The target was actin-related protein 2/3 complex subunit 5 from Basidiomycota.

Target sequence: MSDNFRSIDIDQFDEDVLDESELIEQDPRSAAEVLSIAKQKAGQVRGFIGQGDTLSALSLVLQEPPYNSDAEEAKLATLQLLLDILNSTRATEITPTLKSLDLLQRDTLMKFLYKGLGKPELGASAVLLNWHEKVSLIRGSFPAS

Starting antibody Fv, with heavy (HC) and light (LC) chains each numbered sequentially: VH: QVQLVQSGAEVKKPGESVKVSCKASGYNFYVSATHWVRQAPGQGLEWMGWILLSLRMRQYNEKFKGRVTITADKSTSTAYMELSSLRSEDTAVYYCARQSLGFDYWGQGTTVTVSS VL: DIQMTQSPSSLSASVGDRVTITCKASQNINKNLAWYQQKPGKAPKLLISSASSLESGVPSRFSGSGSGTDFTLTISSLQPEDFATYFCQQVSYAPYTFGQGTKVEIK

Predicted structure:
Amino acid sequence: MSDNFRSIDIDQFDEDVLDESELIEQDPRSAAEVLSIAKQKAGQVRGFIGQGDTLSALSLVLQEPPYNSDAEEAKLATLQLLLDILNSTRATEITPTLKSLDLLQRDTLMKFLYKGLGKPELGASAVLLNWHEKVSLIRGSFPAS
Amino acid sequence: QVQLVQSGAEVKKPGESVKVSCKASGYNFYVSATHWVRQAPGQGLEWMGWILLSLRMRQYNEKFKGRVTITADKSTSTAYMELSSLRSEDTAVYYCARQSLGFDYWGQGTTVTVSS
Amino acid sequence: DIQMTQSPSSLSASVGDRVTITCKASQNINKNLAWYQQKPGKAPKLLISSASSLESGVPSRFSGSGSGTDFTLTISSLQPEDFATYFCQQVSYAPYTFGQGTKVEIK
Repeated sequence: MSDNFRSIDIDQFDEDVLDESELIEQDPRSAAEVLSIAKQKAGQVRGFIGQGDTLSALSLVLQEPPYNSDAEEAKLATLQLLLDILNSTRATEITPTLKSLDLLQRDTLMKFLYKGLGKPELGASAVLLNWHEKVSLIRGSFPAS
Repeated sequence: QVQLVQSGAEVKKPGESVKVSCKASGYNFYVSATHWVRQAPGQGLEWMGWILLSLRMRQYNEKFKGRVTITADKSTSTAYMELSSLRSEDTAVYYCARQSLGFDYWGQGTTVTVSS
Repeated sequence: DIQMTQSPSSLSASVGDRVTITCKASQNINKNLAWYQQKPGKAPKLLISSASSLESGVPSRFSGSGSGTDFTLTISSLQPEDFATYFCQQVSYAPYTFGQGTKVEIK
């Protein structure tokens, strides 16, 4: 009973659903290698947060994130680093920071926001919903031309 | 200019269902989460659930034991909350609200009265 | 469920008074705390998000502080339009629970 509504997606759009297998299978690095990288990022992210340098912190976390299927510890560690950055970012800095990210970084960020929203036990739902909205609005600011 | 306009007051009997609408304007409804919150007379606020169309996600307060259904229609920018198997303690004002870091815009509220 | 406990439940104050309302969460919610003002017959109005971020159009006499489990809303100099009920809300973990409210009345 208590778990039915936390885990339920409302609709499935086959053409809009992110292909998890495609993302997972493209990482040539080992699970141990990506975990070591995530731990190294943690120290640097902590420094950037202390300096108020959200862009550098985000750029680092979004750079070559763990993709492979057997790297769950690294994926969770990286997601936690992202949440630390998002929680520390002043509301007025969100949109300018997002505008400084390139398209790959924005797409990677969107995938992390989706993953984080699927893990409500992480306790960041409001922050994730707000950043999702702002990322989605910026995608409309860059037409295909 | 952001506005949420809810459907009118409802009077229901126990065991019936109610469906409240919330029409959004002045913002991108598709990418913004919509929450439902109720307030019984003289009481505090109680969160019921949310829906986000862009990610096809929703979440419910388990207190309502599967009695609540939250839906939305992108083409009309309208969210809906349906509460079934109504009881007298479901008498409340029902609000929709837009998610920012908090709930920054609210509908005017819909009074639902459940009495025999 | 995370319990949100406000103190006091009600208070009487005069125009110009400094008013402090506290909100305690039963577990760590980081800064995922919002404050609302509600007047009779009206929907709540968001004052502060993320524990301390003042919403656009909200007078600077309102301020919020805190992190973790202990949070405070302060009105530095109470004005006639500030007589209302104030609610805190945590937005970390569903259900996104509200405090029971603090009614601020005219002395």

All structures were computed rather than measured, as was every verdict on whether a change strengthened, weakened or preserved binding.

## Mutant 1: HC S100D

Applied to the starting sequence, HC S100D was predicted to disfavor binding. The serine, in CDR-H3, had only grazed target A126 and N130. Aspartate put a negative charge near target E133, so repulsion was the likely cost. The serine stayed.

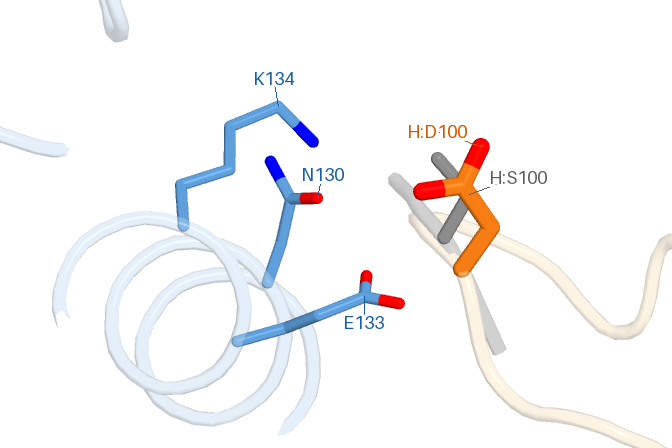
HC S100D beside target N130, E133 and K134, with the old side chain gray, the new one orange and the target blue. The close-ups each come from a single predicted structure, whose polar contacts are dashed; the description keeps to bonds found in a majority of the models.

## Mutant 2: HC R56G

For HC R56G, predicted affinity was similar to that of the parent sequence. This CDR-H2 arginine had rested against target F13, whereas glycine made backbone hydrogen bonds to target Q12 and F13. Elsewhere, HC L101 reached target A91 and LC Y93 left target E121. The arginine side chain seemed dispensable, but the mutation was not kept.

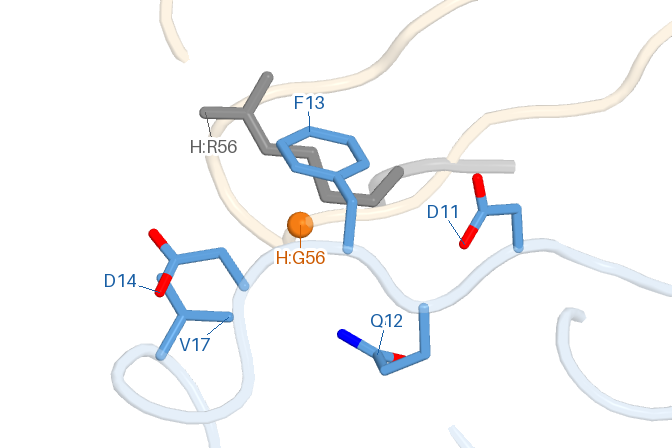
HC R56G with target D11, Q12, F13, D14 and V17.

## Mutant 3: HC L55W + LC S92N

Introduced together, HC L55W + LC S92N improved predicted binding. In CDR-H2, leucine had touched target Y114 and H132; the broader tryptophan also covered hydrophobic M110, L113 and L117. In CDR-L3, serine had hydrogen-bonded to the backbone of target G123. Asparagine still lay against G123, but paired its main chain with target A124 and S125 and bonded through its side chain to the A124 backbone. LC N32 also gained a hydrogen bond to target N87.

Either mutation could have supplied the gain, and both entered the parent sequence.

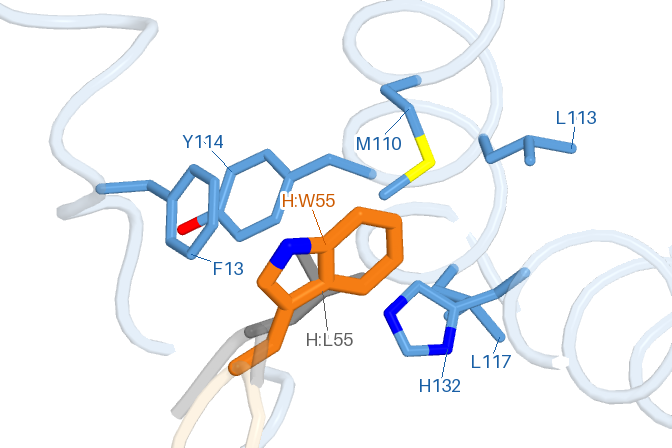
HC L55W with target F13, M110, L113, Y114, L117 and H132.

## Mutant 4: HC W55I

Next came HC W55I, which left predicted binding about the same. Isoleucine retained only target Y114 and H132, and HC S54 lost its hydrogen bond to H132. The tryptophan's wider reach therefore seemed to add little, which hinted, without proving it, that LC S92N had mattered in the preceding pair. Tryptophan was retained.

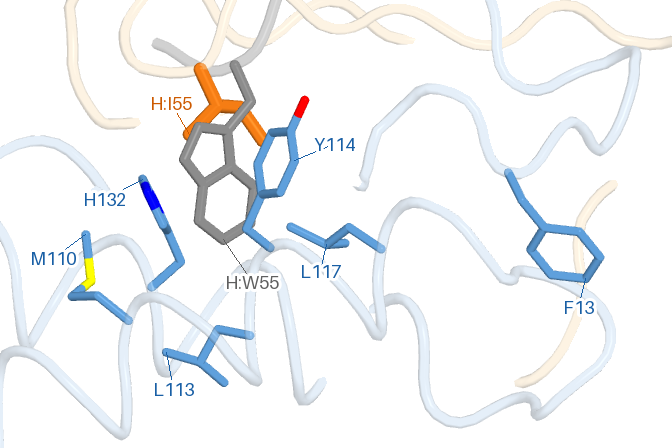
HC W55I with target F13, M110, L113, Y114, L117 and H132.

## Mutant 5: HC N28F + HC M57G

The HC N28F + HC M57G mutant showed far poorer predicted binding. In CDR-H1, phenylalanine lay against target L137 just as asparagine had. In CDR-H2, methionine had packed against target Y114 and L117, while glycine merely brushed target I8. The pose shifted, and HC W55 left target M110, L113 and H132 for G118. Losing the methionine's hydrophobic support was a plausible cause, though the pairing prevented a firm assignment. Both were discarded.

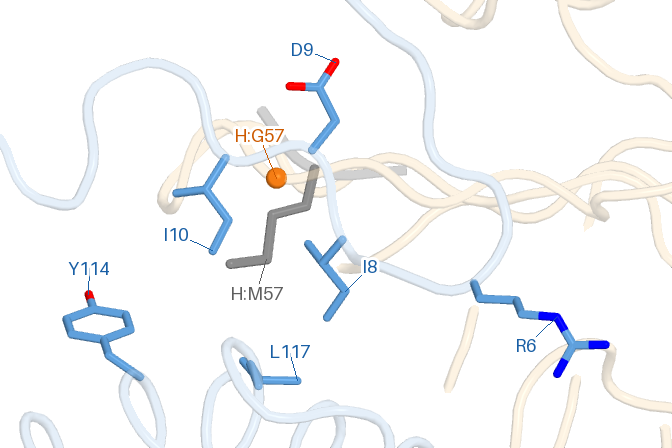
HC M57G with target R6, I8, D9, I10, Y114 and L117.

## Mutant 6: HC S100F + LC N32L

Applied to the parent sequence, HC S100F + LC N32L strongly disfavored binding in the model. Phenylalanine skimmed target A126, N130, E133 and K134, finding no firmer seat than serine had. In CDR-L1, leucine exchanged the asparagine's hydrogen bond to target N87 for packing against V127. The pose moved, LC V91 lost its backbone pairing with target A126, and LC N92 left G123. Bulk in a polar spot and the missing bonds could both have contributed, and neither mutation was kept.

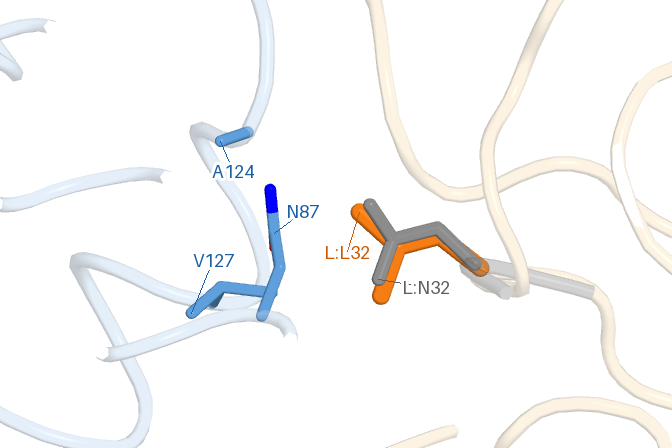
LC N32L with target N87, A124 and V127.

## Mutant 7: HC W55V

With HC W55V, computed affinity remained close to that of the parent sequence. Like isoleucine, valine touched only target Y114 and H132. HC L52 and HC S54 let go of H132, while LC N92 added a backbone hydrogen bond to target S125. A modest hydrophobic side chain again appeared sufficient, though the parent sequence kept its tryptophan.

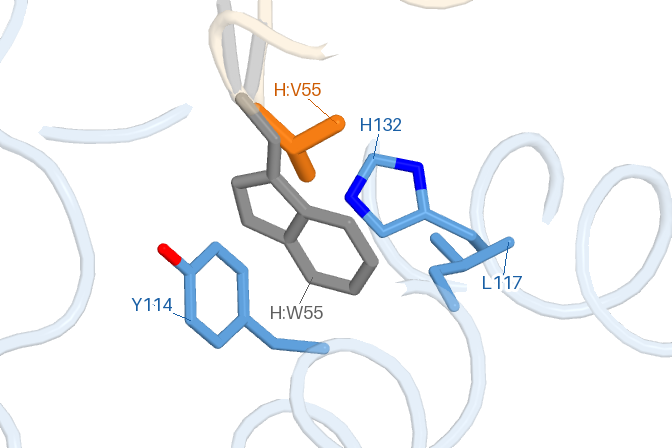
HC W55V with target Y114, L117 and H132, the old binder laid onto the new pose.

## Mutant 8: HC S32R + HC S100M

When introduced, HC S32R + HC S100M severely impaired predicted binding. Arginine in CDR-H1 replaced the serine's hydrogen bond to target E133 with packing and a salt bridge, while methionine only grazed target A126, N130 and K134. HC N28 and HC V31 came off target L137, and LC N92 came off G123. The longer side chains may have held the surfaces apart, costing more than the salt bridge returned. Both serines stayed.

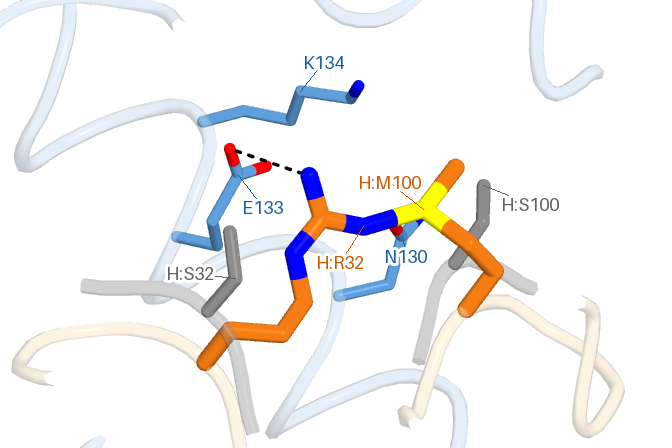
HC S32R + HC S100M with target N130, E133 and K134.

## Mutant 9: HC Q59Y

HC Q59Y made no appreciable difference to predicted binding. The CDR-H2 glutamine had leaned on target I8, and tyrosine leaned on target P120 instead. This looked like an even trade of nonpolar contacts, and it was not adopted.

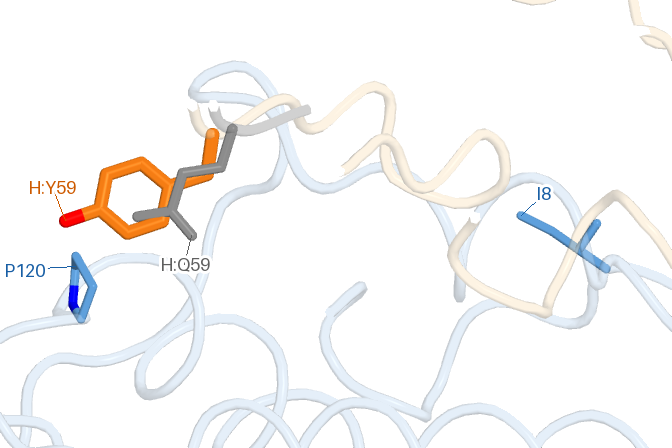
HC Q59Y with target I8 and P120.

## Mutant 10: LC A94L

The LC A94L mutant showed better predicted binding. This CDR-L3 alanine had made no consistent contact, but leucine reached target P120, whose ring offers a nonpolar surface. Nearby, LC N92 gained a backbone hydrogen bond to target S125, and LC Y96 moved its hydrogen bond from S125 to the A126 backbone. The added packing probably helped seat the loop, and the leucine joined the parent sequence.

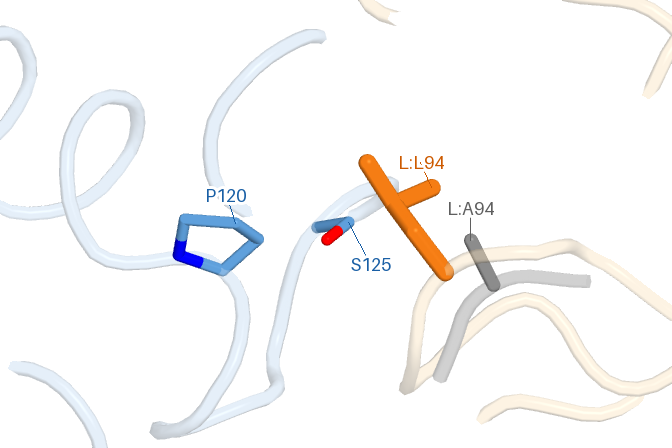
LC A94L with target P120 and S125.

## Mutant 11: HC N28F + LC N32V

In the parent sequence, HC N28F + LC N32V was predicted to disfavor binding. Phenylalanine kept target L137 and added F142, while valine gave up the hydrogen bond to target N87 and settled against V127. The pose shifted, taking HC V31 off target L137 and HC L53 and HC R56 off F5. As with leucine at LC 32, hydrophobic contact may have been a poor substitute for the polar bond, but neither replacement was tested alone. The pair was dropped.

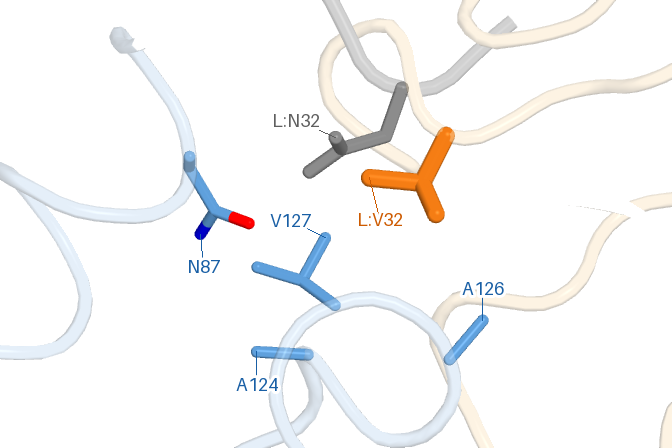
LC N32V with target N87, A124, A126 and V127.

## Mutant 12: HC R56L

Predicted affinity for HC R56L was similar to that of the parent sequence. Arginine had by then been lying against target F5; leucine found I10, and HC W50 picked up target L117. Together with the glycine result, this suggested a permissive position facing the target's N-terminal segment. Arginine remained.

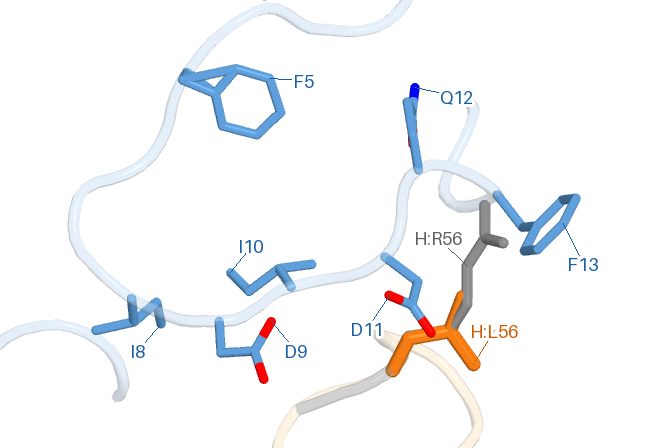
HC R56L with target F5, I8, D9, I10, D11, Q12 and F13.

## Mutant 13: HC S100T + HC L101W

Introducing HC S100T + HC L101W impaired predicted binding. Threonine stayed at the fringe of target A126 and N130 and also brushed E133. Tryptophan preserved the leucine's packing on target A91, V127 and N130 and added I94. However, the pose shifted, and HC L53 and HC R56 lost target F5. An enlarged CDR-H3 may have fitted only by displacing the rest of the binder. Neither mutation was retained.

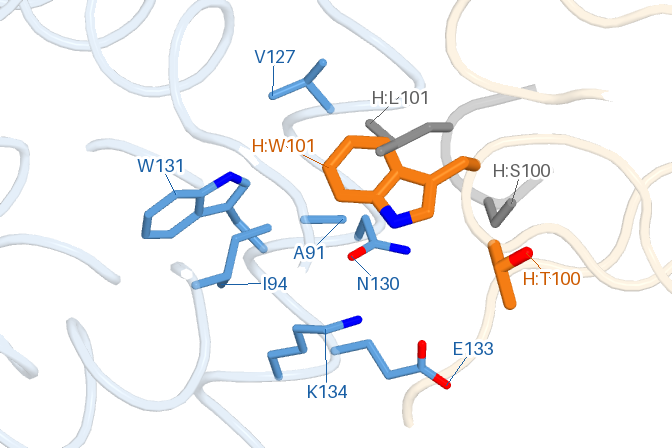
HC S100T + HC L101W with target A91, I94, V127, N130, W131, E133 and K134.

## Mutant 14: LC N92D

Turning to LC N92D, predicted binding was essentially unchanged. Aspartate lost the packing against target G123 but preserved the hydrogen bonds to A124 and S125. Shape and backbone pairing apparently mattered more here than charge. Asparagine stayed in the parent sequence.

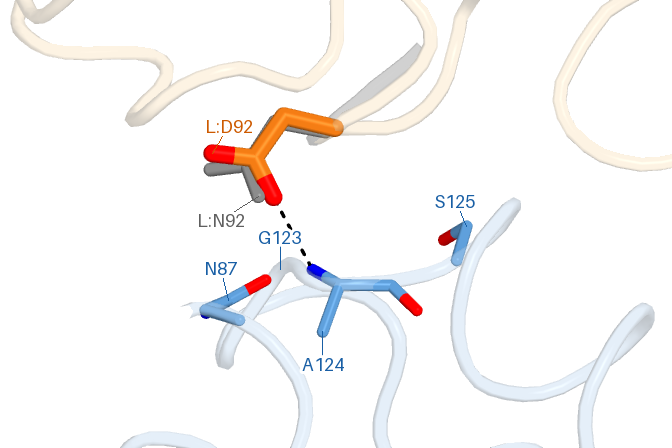
LC N92D with target N87, G123, A124 and S125.

## Mutant 15: HC L52P

The HC L52P mutant showed much poorer predicted binding. Leucine had packed against target H132, whereas proline met target F48 in a different pose altogether. Proline restricts the backbone and lacks an amide hydrogen, so it may have distorted CDR-H2. It was discarded.

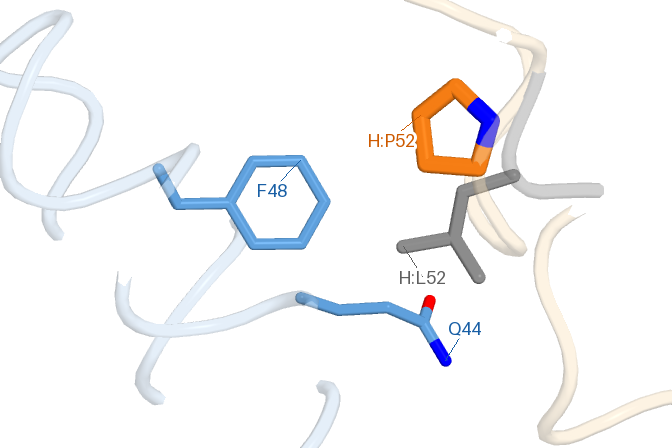
HC L52P with target Q44 and F48, the old binder laid onto the new pose.

## Mutant 16: HC Q59W + LC Y96F

Applied together, HC Q59W + LC Y96F favored binding in the model. Glutamine had been only loosely near target L117 and P120, while tryptophan packed against R6 and I8, plausible partners for a broad aromatic ring. In CDR-L3, phenylalanine kept the tyrosine's packing on target S125 and A126 but lost its hydrogen bond to the A126 backbone.

The pose shifted, HC L53 and HC R56 left target F5, and LC N92 lost one of its backbone bonds to S125. New packing may have outweighed these losses, but the mutations were not separated. Both were carried forward.

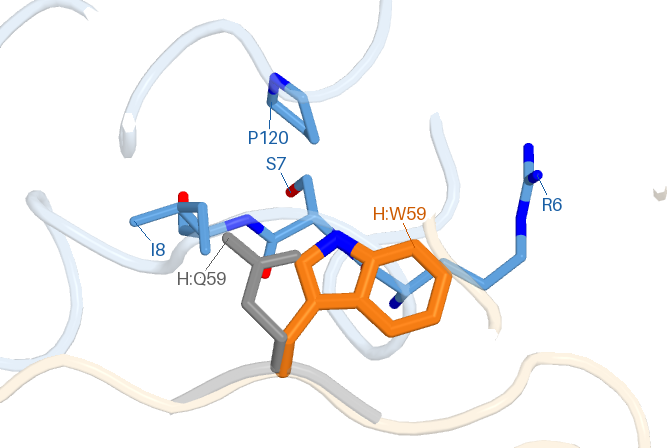
HC Q59W with target R6, S7, I8 and P120, the old binder laid onto the new pose.

## Mutant 17: HC Y30S + HC R58E

For HC Y30S + HC R58E, predicted affinity was about that of the parent sequence. Serine in CDR-H1 gave up the tyrosine's contact with target F142. In CDR-H2, arginine had skirted target S7, I8, D9 and Q12, and glutamate skirted F5 and R6. Both positions seemed peripheral, unless their effects cancelled, and the parent sequence stood.

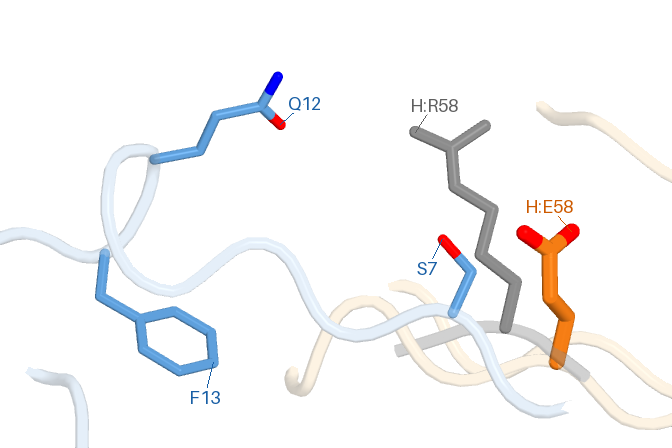
HC R58E with target S7, Q12 and F13.

## The resulting design

The best design was mutant 16, carrying HC L55W + HC Q59W + LC S92N + LC A94L + LC Y96F. It was predicted to bind far better than the starting antibody, with a confidently modelled interface.

Final sequence: VH: QVQLVQSGAEVKKPGESVKVSCKASGYNFYVSATHWVRQAPGQGLEWMGWILLSWRMRWYNEKFKGRVTITADKSTSTAYMELSSLRSEDTAVYYCARQSLGFDYWGQGTTVTVSS VL: DIQMTQSPSSLSASVGDRVTITCKASQNINKNLAWYQQKPGKAPKLLISSASSLESGVPSRFSGSGSGTDFTLTISSLQPEDFATYFCQQVNYLPFTFGQGTKVEIK

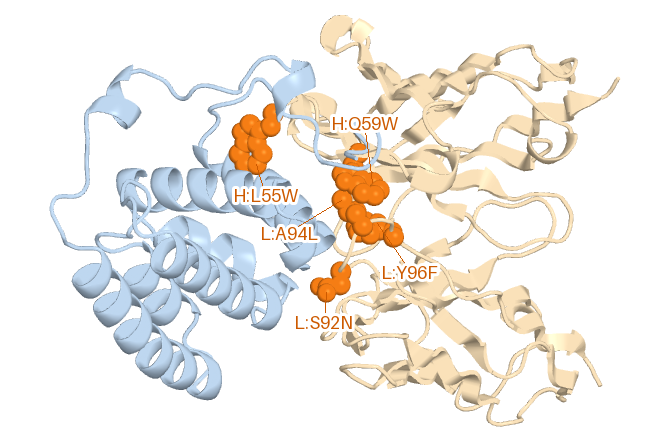
The whole final complex, with the target pale blue, the binder pale orange and side chains that differ from the start as orange spheres.

## What the target wants

Along target P120 to A126, the predictions favored backbone pairing from LC V91 and from asparagine or aspartate at LC 92, with leucine at LC 94 covering P120 and an aromatic ring at LC 96. They also favored keeping LC N32 as a polar partner for target N87.

Around target Y114, L117 and H132, they favored hydrophobic CDR-H2 residues: HC L52, HC M57, and tryptophan, isoleucine or valine at HC 55. Tryptophan at HC 59, against target R6 and I8, was favored in combination with LC F96, while HC 56 was tolerant. Target L129 was covered by HC A33, HC W50 and HC Q99, none of which was varied. Near target N130 and E133, the preference was for small, uncharged serines at HC 32 and HC 100, with leucine at HC 101.

The predictions argued most directly against proline at HC 52 and a negative charge at HC 100. On the weaker evidence of paired mutations, they also discouraged glycine at HC 57, phenylalanine at HC 28, hydrophobic replacements at LC 32, and extra bulk at HC 32, HC 100 or HC 101.